The target is a DUF1905 domain-containing protein from Alphaproteobacteria.

Target sequence: MTDTLALTAPLTRWQGDRGTYHLVVIEGDHAEAIAMHARLQKLEYGTRRGFGSVKVMARIGDTRWKSSVFPQDKQSEWILLVSKKVMRAEDLAEGDPVTLELELL

Starting binder sequence: QDDDELDRIFYRAYRRAMRVARRIAAASPGMSADALRRLEEEIVLDYGAQAYVRYADGGEDEDEEEEEQ

Structure prediction before any mutation:
Amino acid sequence: MTDTLALTAPLTRWQGDRGTYHLVVIEGDHAEAIAMHARLQKLEYGTRRGFGSVKVMARIGDTRWKSSVFPQDKQSEWILLVSKKVMRAEDLAEGDPVTLELELL
Amino acid sequence: QDDDELDRIFYRAYRRAMRVARRIAAASPGMSADALRRLEEEIVLDYGAQAYVRYADGGEDEDEEEEEQ
């Protein structure tokens, strides 16, 4: 069963020790849906590959790409990384509202 | 096989991140469980993000962790 989420959130710049990244924070009812998907995958496969992450097919505008979302704050939030290639393709900058579709894989 | 490669990239990044997190936890016996969890999440995100950017962008802003092909 494949779930698809649609939401709008700001593109956020995040500074880590290894670099600067751009991401979208997913929260609220959408975060709950991702958490449930992750729980079902763990039960179904009996093994988790370490991250707690969920594979997704992401879409912004006309650009689609495979990625993963990462859990934060006890799975109350999930992070989608947005590459420079996607930002250039969709002309995105920090702070821009992003309309995002996520197909949970 | 794109799906398998992405899984391998994130799994390797996770293992590296957790090694760093465990060393910090061992050196910081006074940290609360919540503080340790937040630290782990930050390190995992940082390592995963770098691995993803190298995969997705082809290493355009390359560092010492460049993968040779």

All structures and binding effects described here are predicted by computation, not measured in a laboratory.

## Variant 1: positions 41 and 48

The starting binder, our first baseline, receives p.Glu41Arg + p.Gly48Ala, both in helix 2. Glu41 lies against target Gln72 and hydrogen-bonds to the backbone of target Asp73, while Gly48 grazes target Leu81.

Predicted binding is essentially unchanged, and the baseline stays. Arg41 loses the hydrogen bond, while Ala48 reaches target Phe70. A small loss and a small gain may cancel.

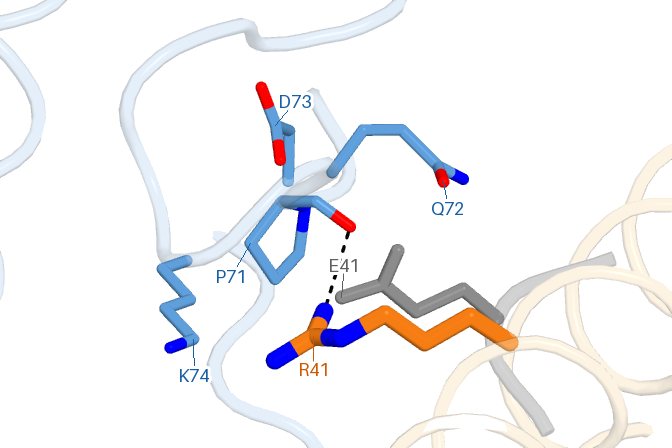
Close-up of p.Glu41Arg near target Gln72 and Asp73, with the old side chain in gray, the new one in orange and target residues in blue. Throughout, dashed lines are the polar contacts of just the one model drawn; some don't hold up in repeat predictions, and the text doesn't count them.

## Variant 2: positions 49 and 50

In p.Ala49Lys + p.Gln50Asn, the original alanine sits against target Tyr21 and Leu81. The glutamine touches target Tyr21 and hydrogen-bonds to target Arg18.

This variant is predicted to bind much more weakly and is discarded. No reliable bound arrangement emerges. A long, charged lysine plausibly suits the hydrophobic site poorly, though Asn50 may contribute.

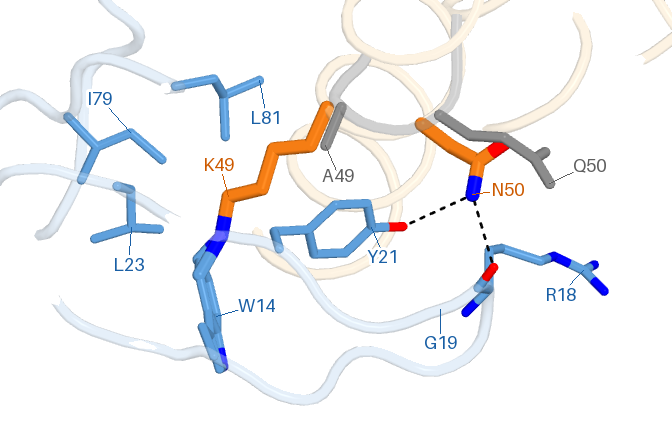
The replacements p.Ala49Lys + p.Gln50Asn near target Arg18, Tyr21 and Leu81.

## Variant 3: positions 49 and 61

With p.Ala49Val + p.Asp61Lys, the alanine facing target Tyr21 and Leu81 changes alongside a helix 3 aspartate that brushes target Lys84.

The predicted effect is strongly negative, so the baseline holds. The binder's placement is uncertain. Branched valine may crowd the site, or Lys61 may repel target Lys84.

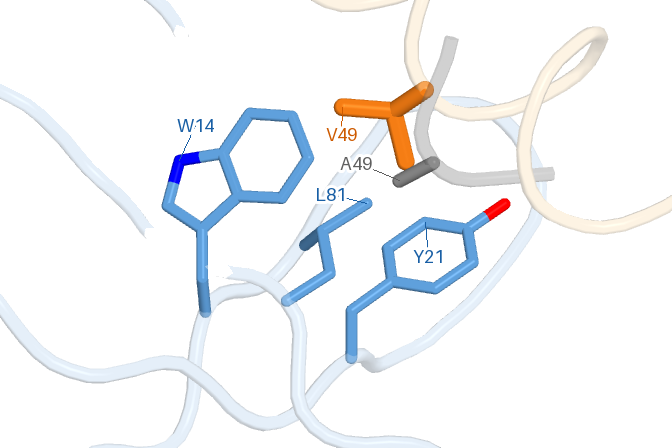
The replacement p.Ala49Val near target Tyr21 and Leu81.

## Variant 4: positions 10 and 41

Next comes p.Phe10Trp + p.Glu41Met. Phe10, in helix 1, rests against target Phe51, Ser68 and Phe70, and Glu41 bonds to the target's Asp73 backbone.

The pair is predicted to weaken binding and is dropped. Without a dependable model of the complex, we can only suggest that tryptophan is too bulky or that methionine gives up a useful polar contact.

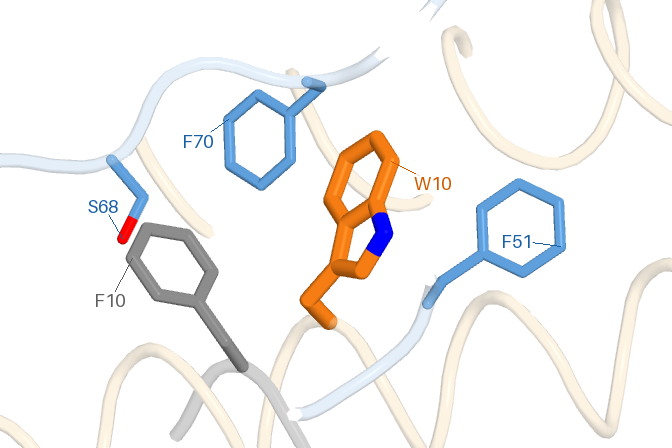
The replacement p.Phe10Trp near target Phe51, Ser68 and Phe70.

## Variant 5: positions 49 and 61

The combination p.Ala49Tyr + p.Asp61Gln alters the alanine beside target Tyr21 and Leu81 and the aspartate at the edge of target Lys84.

It is predicted to bind more weakly and is set aside, with its binding geometry unresolved. The ring may not fit, although this variant suffers less than the valine one, so size alone is an incomplete explanation.

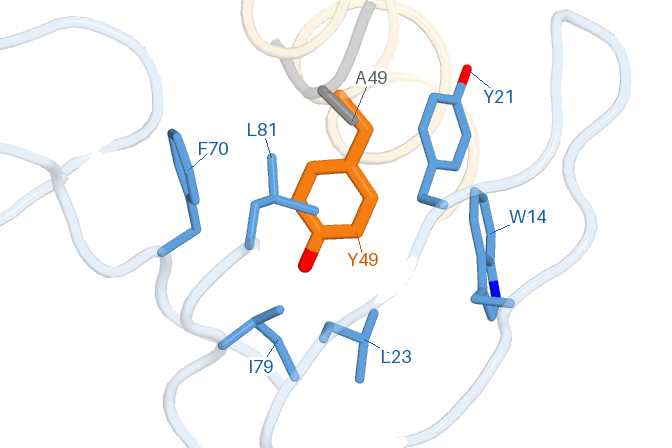
The replacement p.Ala49Tyr near target Trp14, Tyr21 and Leu81.

## Variant 6: positions 37 and 52

Consider p.Arg37Lys + p.Tyr52Met, both in helix 2. Arg37 skims target Asp73 and Lys74. Tyr52 hydrogen-bonds to target Trp65 and contacts target Ser67 and Leu81.

The predicted effect is negative, and the baseline remains. No trustworthy complex is obtained. Since lysine preserves the charge, losing tyrosine's ring and hydroxyl seems the likelier cause.

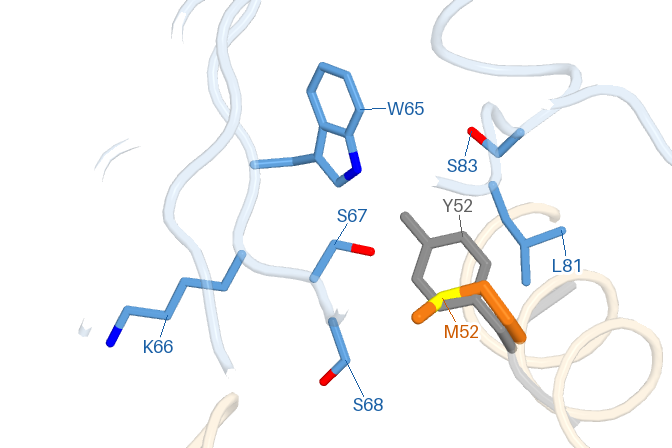
The replacement p.Tyr52Met near target Trp65, Ser67 and Leu81.

## Variant 7: positions 41 and 50

Both side chains shorten in p.Glu41Asp + p.Gln50Ser. Glu41 meets target Gln72 and Asp73, while Gln50 touches target Tyr21 and hydrogen-bonds to target Arg18.

This variant is predicted to bind more tightly and becomes the baseline. Asp41 keeps the Asp73 bond and adds one from its own backbone to target Gln72. Ser50 retains contact with target Arg18 and Tyr21 but loses the hydrogen bonds. Binder Leu45 now reaches target Leu23, and binder Tyr11 reaches target Gly50. Shorter side chains may let the helix seat better, though neither replacement can be credited alone.

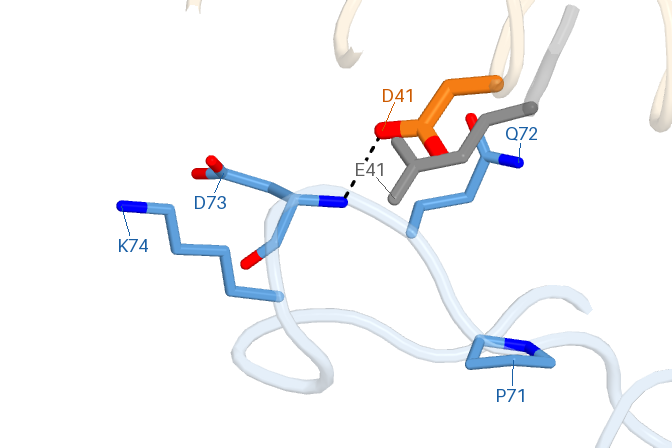
The replacement p.Glu41Asp near target Gln72 and Asp73.

## Variant 8: positions 41 and 45

The new baseline receives p.Asp41Glu + p.Leu45Phe. Asp41 bonds to target Gln72 and Asp73, and Leu45 lies against target Trp14 and Leu23.

These replacements are predicted to weaken binding greatly and are not kept. Phe45 additionally reaches target Phe70, Ile79 and Leu81, but Glu41 lacks the Gln72 bond, and binder Asp46 loses target Trp14. The ring may displace its neighbors: more contact need not mean a better fit.

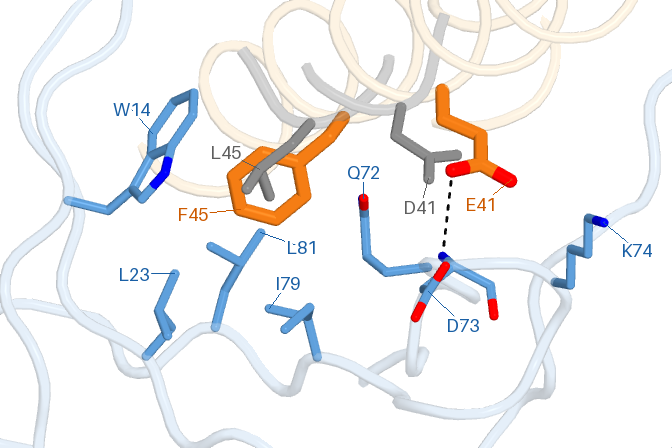
The replacements p.Asp41Glu + p.Leu45Phe near target Trp14, Leu23, Gln72 and Asp73.

## Variant 9: positions 45 and 49

In p.Leu45His + p.Ala49Ile, the original leucine contacts target Trp14 and Leu23, and the alanine, one helical turn away, contacts target Tyr21 and Leu81.

The variant is predicted to bind far more weakly and is abandoned. Its position on the target is unsettled. Polar histidine and bulkier isoleucine could each disturb this hydrophobic patch.

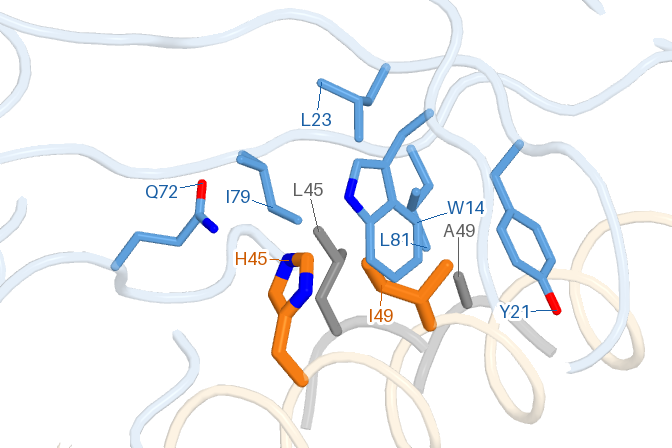
The replacements p.Leu45His + p.Ala49Ile near target Trp14, Tyr21, Leu23 and Leu81.

## Variant 10: positions 6 and 57

Now take p.Leu6Val + p.Asp57His. Leu6 touches target Ser67. Asp57 lies against target Ser83 and Lys84 and hydrogen-bonds to the backbone of target Lys84 and Lys85.

The predicted effect is strongly negative, leaving the baseline in place. Neither new residue holds a consistent contact, and the binder shifts. Aspartate accepts hydrogen bonds well at the start of a target helix, so an anchor has probably been lost.

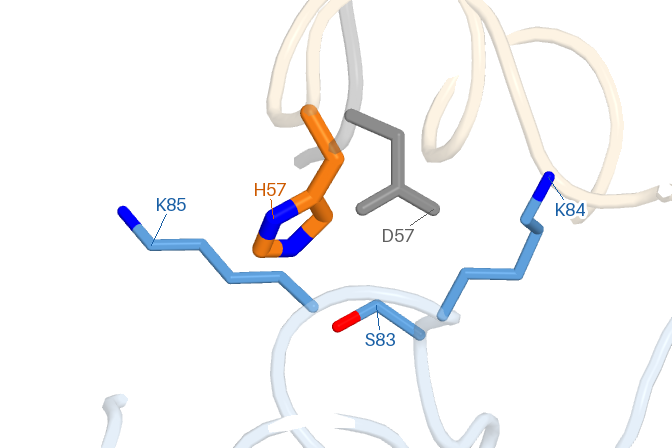
The replacement p.Asp57His near target Ser83, Lys84 and Lys85.

## Variant 11: positions 11 and 46

The pair p.Tyr11Phe + p.Asp46Ala changes a tyrosine touching target Gly50 and an aspartate beside target Trp14 and Gly16. Asp46 hydrogen-bonds to target Tyr21 and the backbone of target Asp17 and Arg18.

Binding is predicted to weaken sharply, and the pair is dropped. No convincing complex forms in the model. Alanine cannot make side-chain hydrogen bonds, which probably matters more than Tyr11's missing hydroxyl.

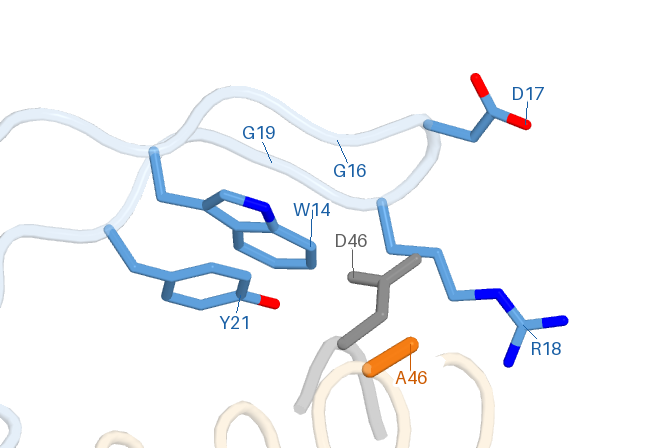
The replacement p.Asp46Ala near target Asp17, Arg18 and Tyr21.

## Variant 12: positions 14 and 37

With p.Tyr14Phe + p.Arg37Phe, the residues replaced contact target Phe51 and Lys74, respectively.

The predicted effect is about neutral, so the baseline stands. Phe14 meets target Gly50, Phe51 and Phe70, and Phe37 meets target Asp73 and Lys74, but binder Phe10 loses target Phe51. Contacts seem merely redistributed, and neither the hydroxyl nor the charge appears essential.

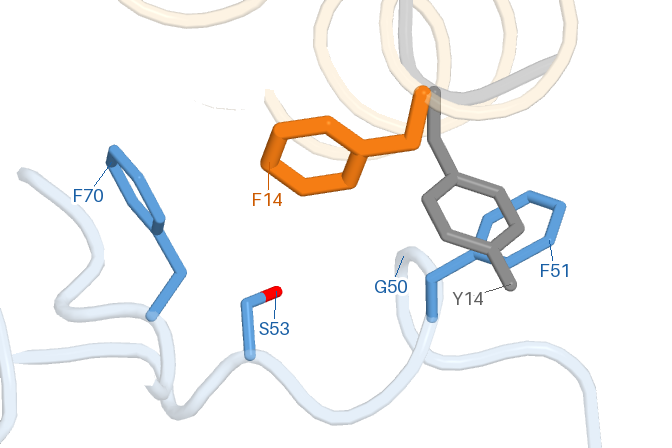
The replacement p.Tyr14Phe near target Gly50, Phe51 and Phe70.

## Variant 13: positions 47 and 66

In p.Tyr47Arg + p.Glu66Val, the original tyrosine leans against target Arg18, while the helix 3 glutamate has no lasting target contact.

This variant is predicted to bind more weakly and is not retained. Val66 also stays clear of the target. Arg47 puts a positive charge near target Arg18, and binder Asp46 loses its backbone bond to target Tyr21. Repulsion probably replaces a favorable ring contact.

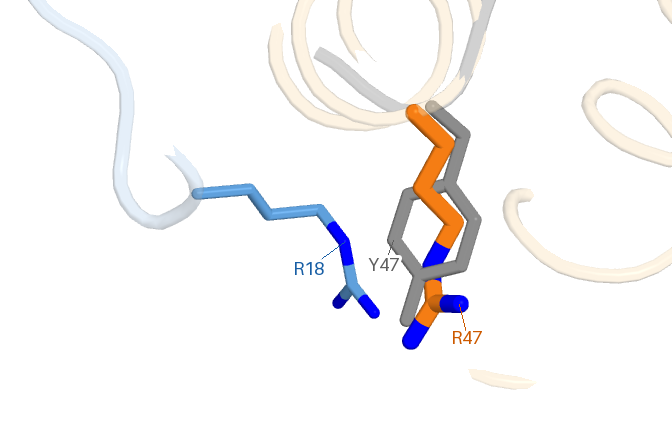
The replacement p.Tyr47Arg near target Arg18.

## Variant 14: positions 6 and 49

The replacements p.Leu6Asp + p.Ala49Met affect the leucine at target Ser67 and the alanine at target Tyr21 and Leu81.

They are predicted to weaken binding substantially and are discarded. Asp6 makes no stable contact. Met49 touches target Trp14, Tyr21 and Leu23, while binder Leu45 loses Leu23 and binder Ser50 loses Tyr21. Methionine may intrude on space its neighbors need.

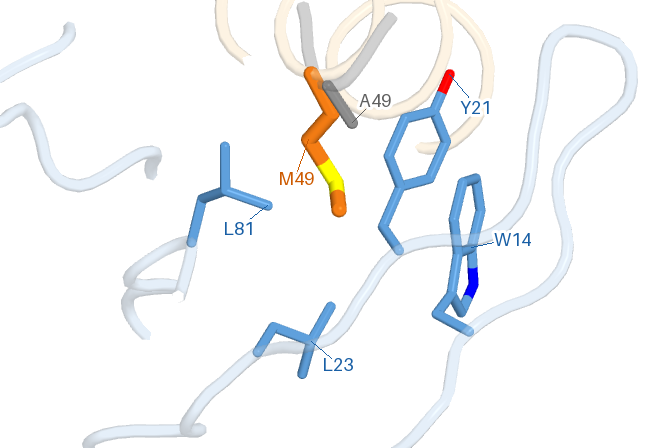
The replacement p.Ala49Met near target Trp14, Tyr21 and Leu23.

## Variant 15: positions 6 and 63

Here the variant is p.Leu6Phe + p.Asp63Glu. Leu6 contacts target Ser67, whereas Asp63, in helix 3, has no persistent target partner.

The predicted effect is negative, and the baseline is kept. Glu63 likewise finds no partner. Phe6 reaches target Ser67 and Ser68, but binder Phe10 loses Ser68 and binder Tyr11 loses target Gly50. The larger ring may nudge helix 1 out of place.

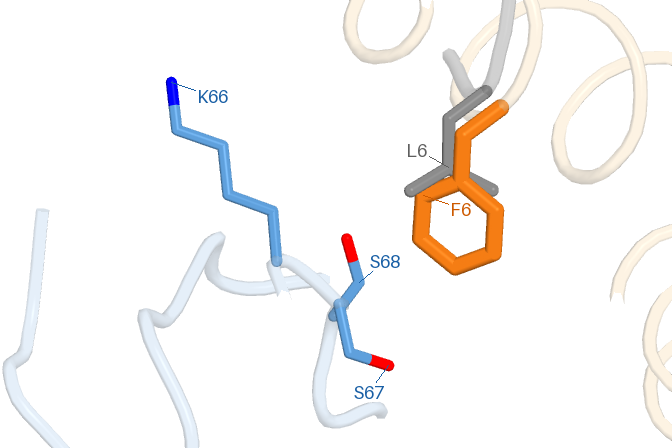
The replacement p.Leu6Phe near target Ser67 and Ser68.

## Variant 16: positions 44 and 56

For p.Val44Ile + p.Ala56Trp, the original valine lightly touches target Phe70, and the alanine's backbone hydrogen-bonds to target Lys85.

The variant is predicted to bind much more weakly and is set aside. Ile44 has no consistent contact, and Trp56 lies against target Lys66 without the Lys85 bond. Binder Leu6, Phe10 and Tyr11 all lose contacts, suggesting that the added bulk pries helix 1 away.

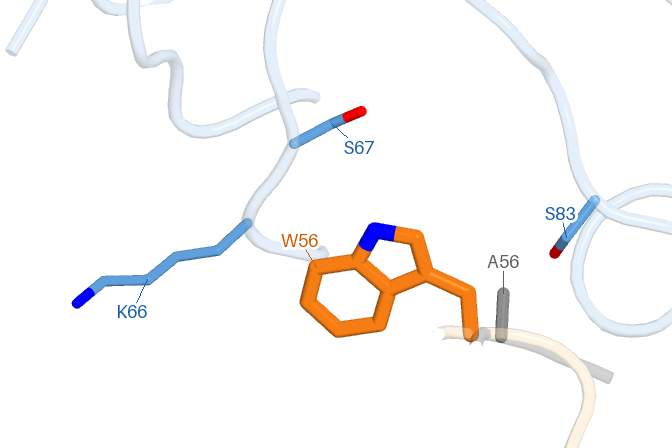
The replacement p.Ala56Trp near target Lys66, Ser67 and Ser83.

## Variant 17: positions 45 and 66

The combination p.Leu45Pro + p.Glu66Asp alters the leucine against target Trp14 and Leu23 and a glutamate outside the interface.

Its predicted effect is strongly negative, so it goes no further. The bound arrangement cannot be established. Proline lacks the backbone hydrogen a helix needs, so it probably distorts helix 2 while also removing leucine's hydrophobic contacts.

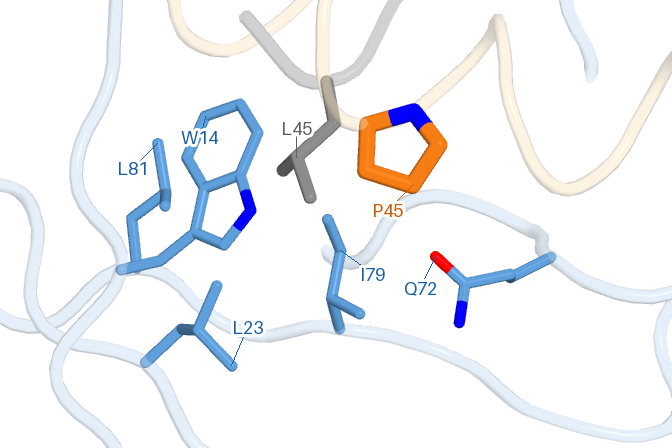
The replacement p.Leu45Pro near target Trp14 and Leu23.

## Variant 18: positions 42 and 48

In p.Glu42Arg + p.Gly48Leu, the original residues only graze the target, Glu42 at Trp14 and Gly48 at Leu81.

This variant is predicted to bind much more tightly and becomes the baseline. Arg42 rests against target Trp14, and Leu48 against target Phe51 and Phe70, although binder Leu6 loses target Ser67. Arginine can interact favorably with an aromatic ring, while leucine probably fills space that glycine leaves empty and steadies the helix. Their separate contributions are unknown.

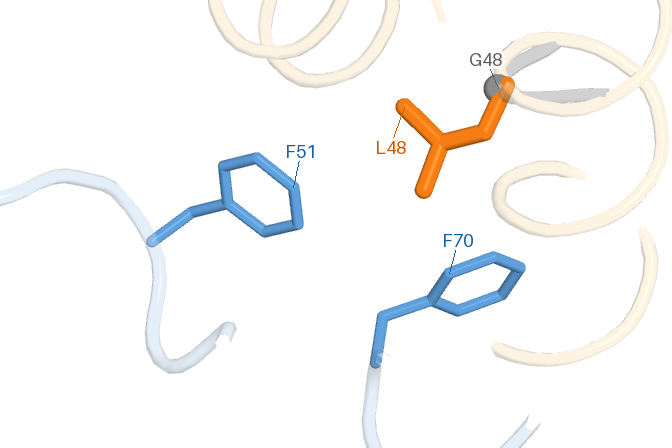
The replacement p.Gly48Leu near target Phe51 and Phe70.

## What the target asks of a binder

The best design carries p.Glu41Asp + p.Glu42Arg + p.Gly48Leu + p.Gln50Ser. It has a confidently modelled interface and is predicted to bind much more tightly than the starting binder.

Final binder sequence: QDDDELDRIFYRAYRRAMRVARRIAAASPGMSADALRRLEDRIVLDYLASAYVRYADGGEDEDEEEEEQ

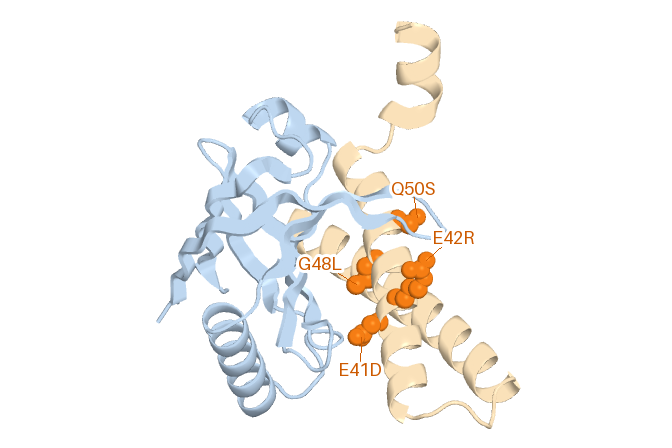
The whole final complex, with the target in pale blue, the binder in pale orange and side chains that differ from the start as orange spheres.

Helix 2 carries most of the interface. Because replacements come in pairs, preferences at single positions remain inferences. The predictions favor hydrophobic side chains matched to the available space: binder Leu45 against target Trp14 and Leu23, binder Leu48 against target Phe51 and Phe70, and small binder Ala49 against target Tyr21 and Leu81.

Around this core, they favor short polar residues. Binder Asp41, Asp46 and Asp57 hydrogen-bond to the target's backbone, and binder Ser50 fits beside target Arg18 and Tyr21. Larger side chains suit the flanks, with binder Arg42 at target Trp14, binder Tyr47 at target Arg18 and binder Tyr52 bonding to target Trp65. From helix 1, binder Phe10 and Tyr14 cover target Phe51, while binder Asp3 and Asp7 form salt bridges with target Lys66 and Lys55.

The predictions argue against enlarging binder positions 49 or 56, putting a ring or proline at 45, placing a positive charge at 47, or removing the aspartates at 46 and 57. They favor added bulk where the target appears to leave room and the neighboring anchors stay in place.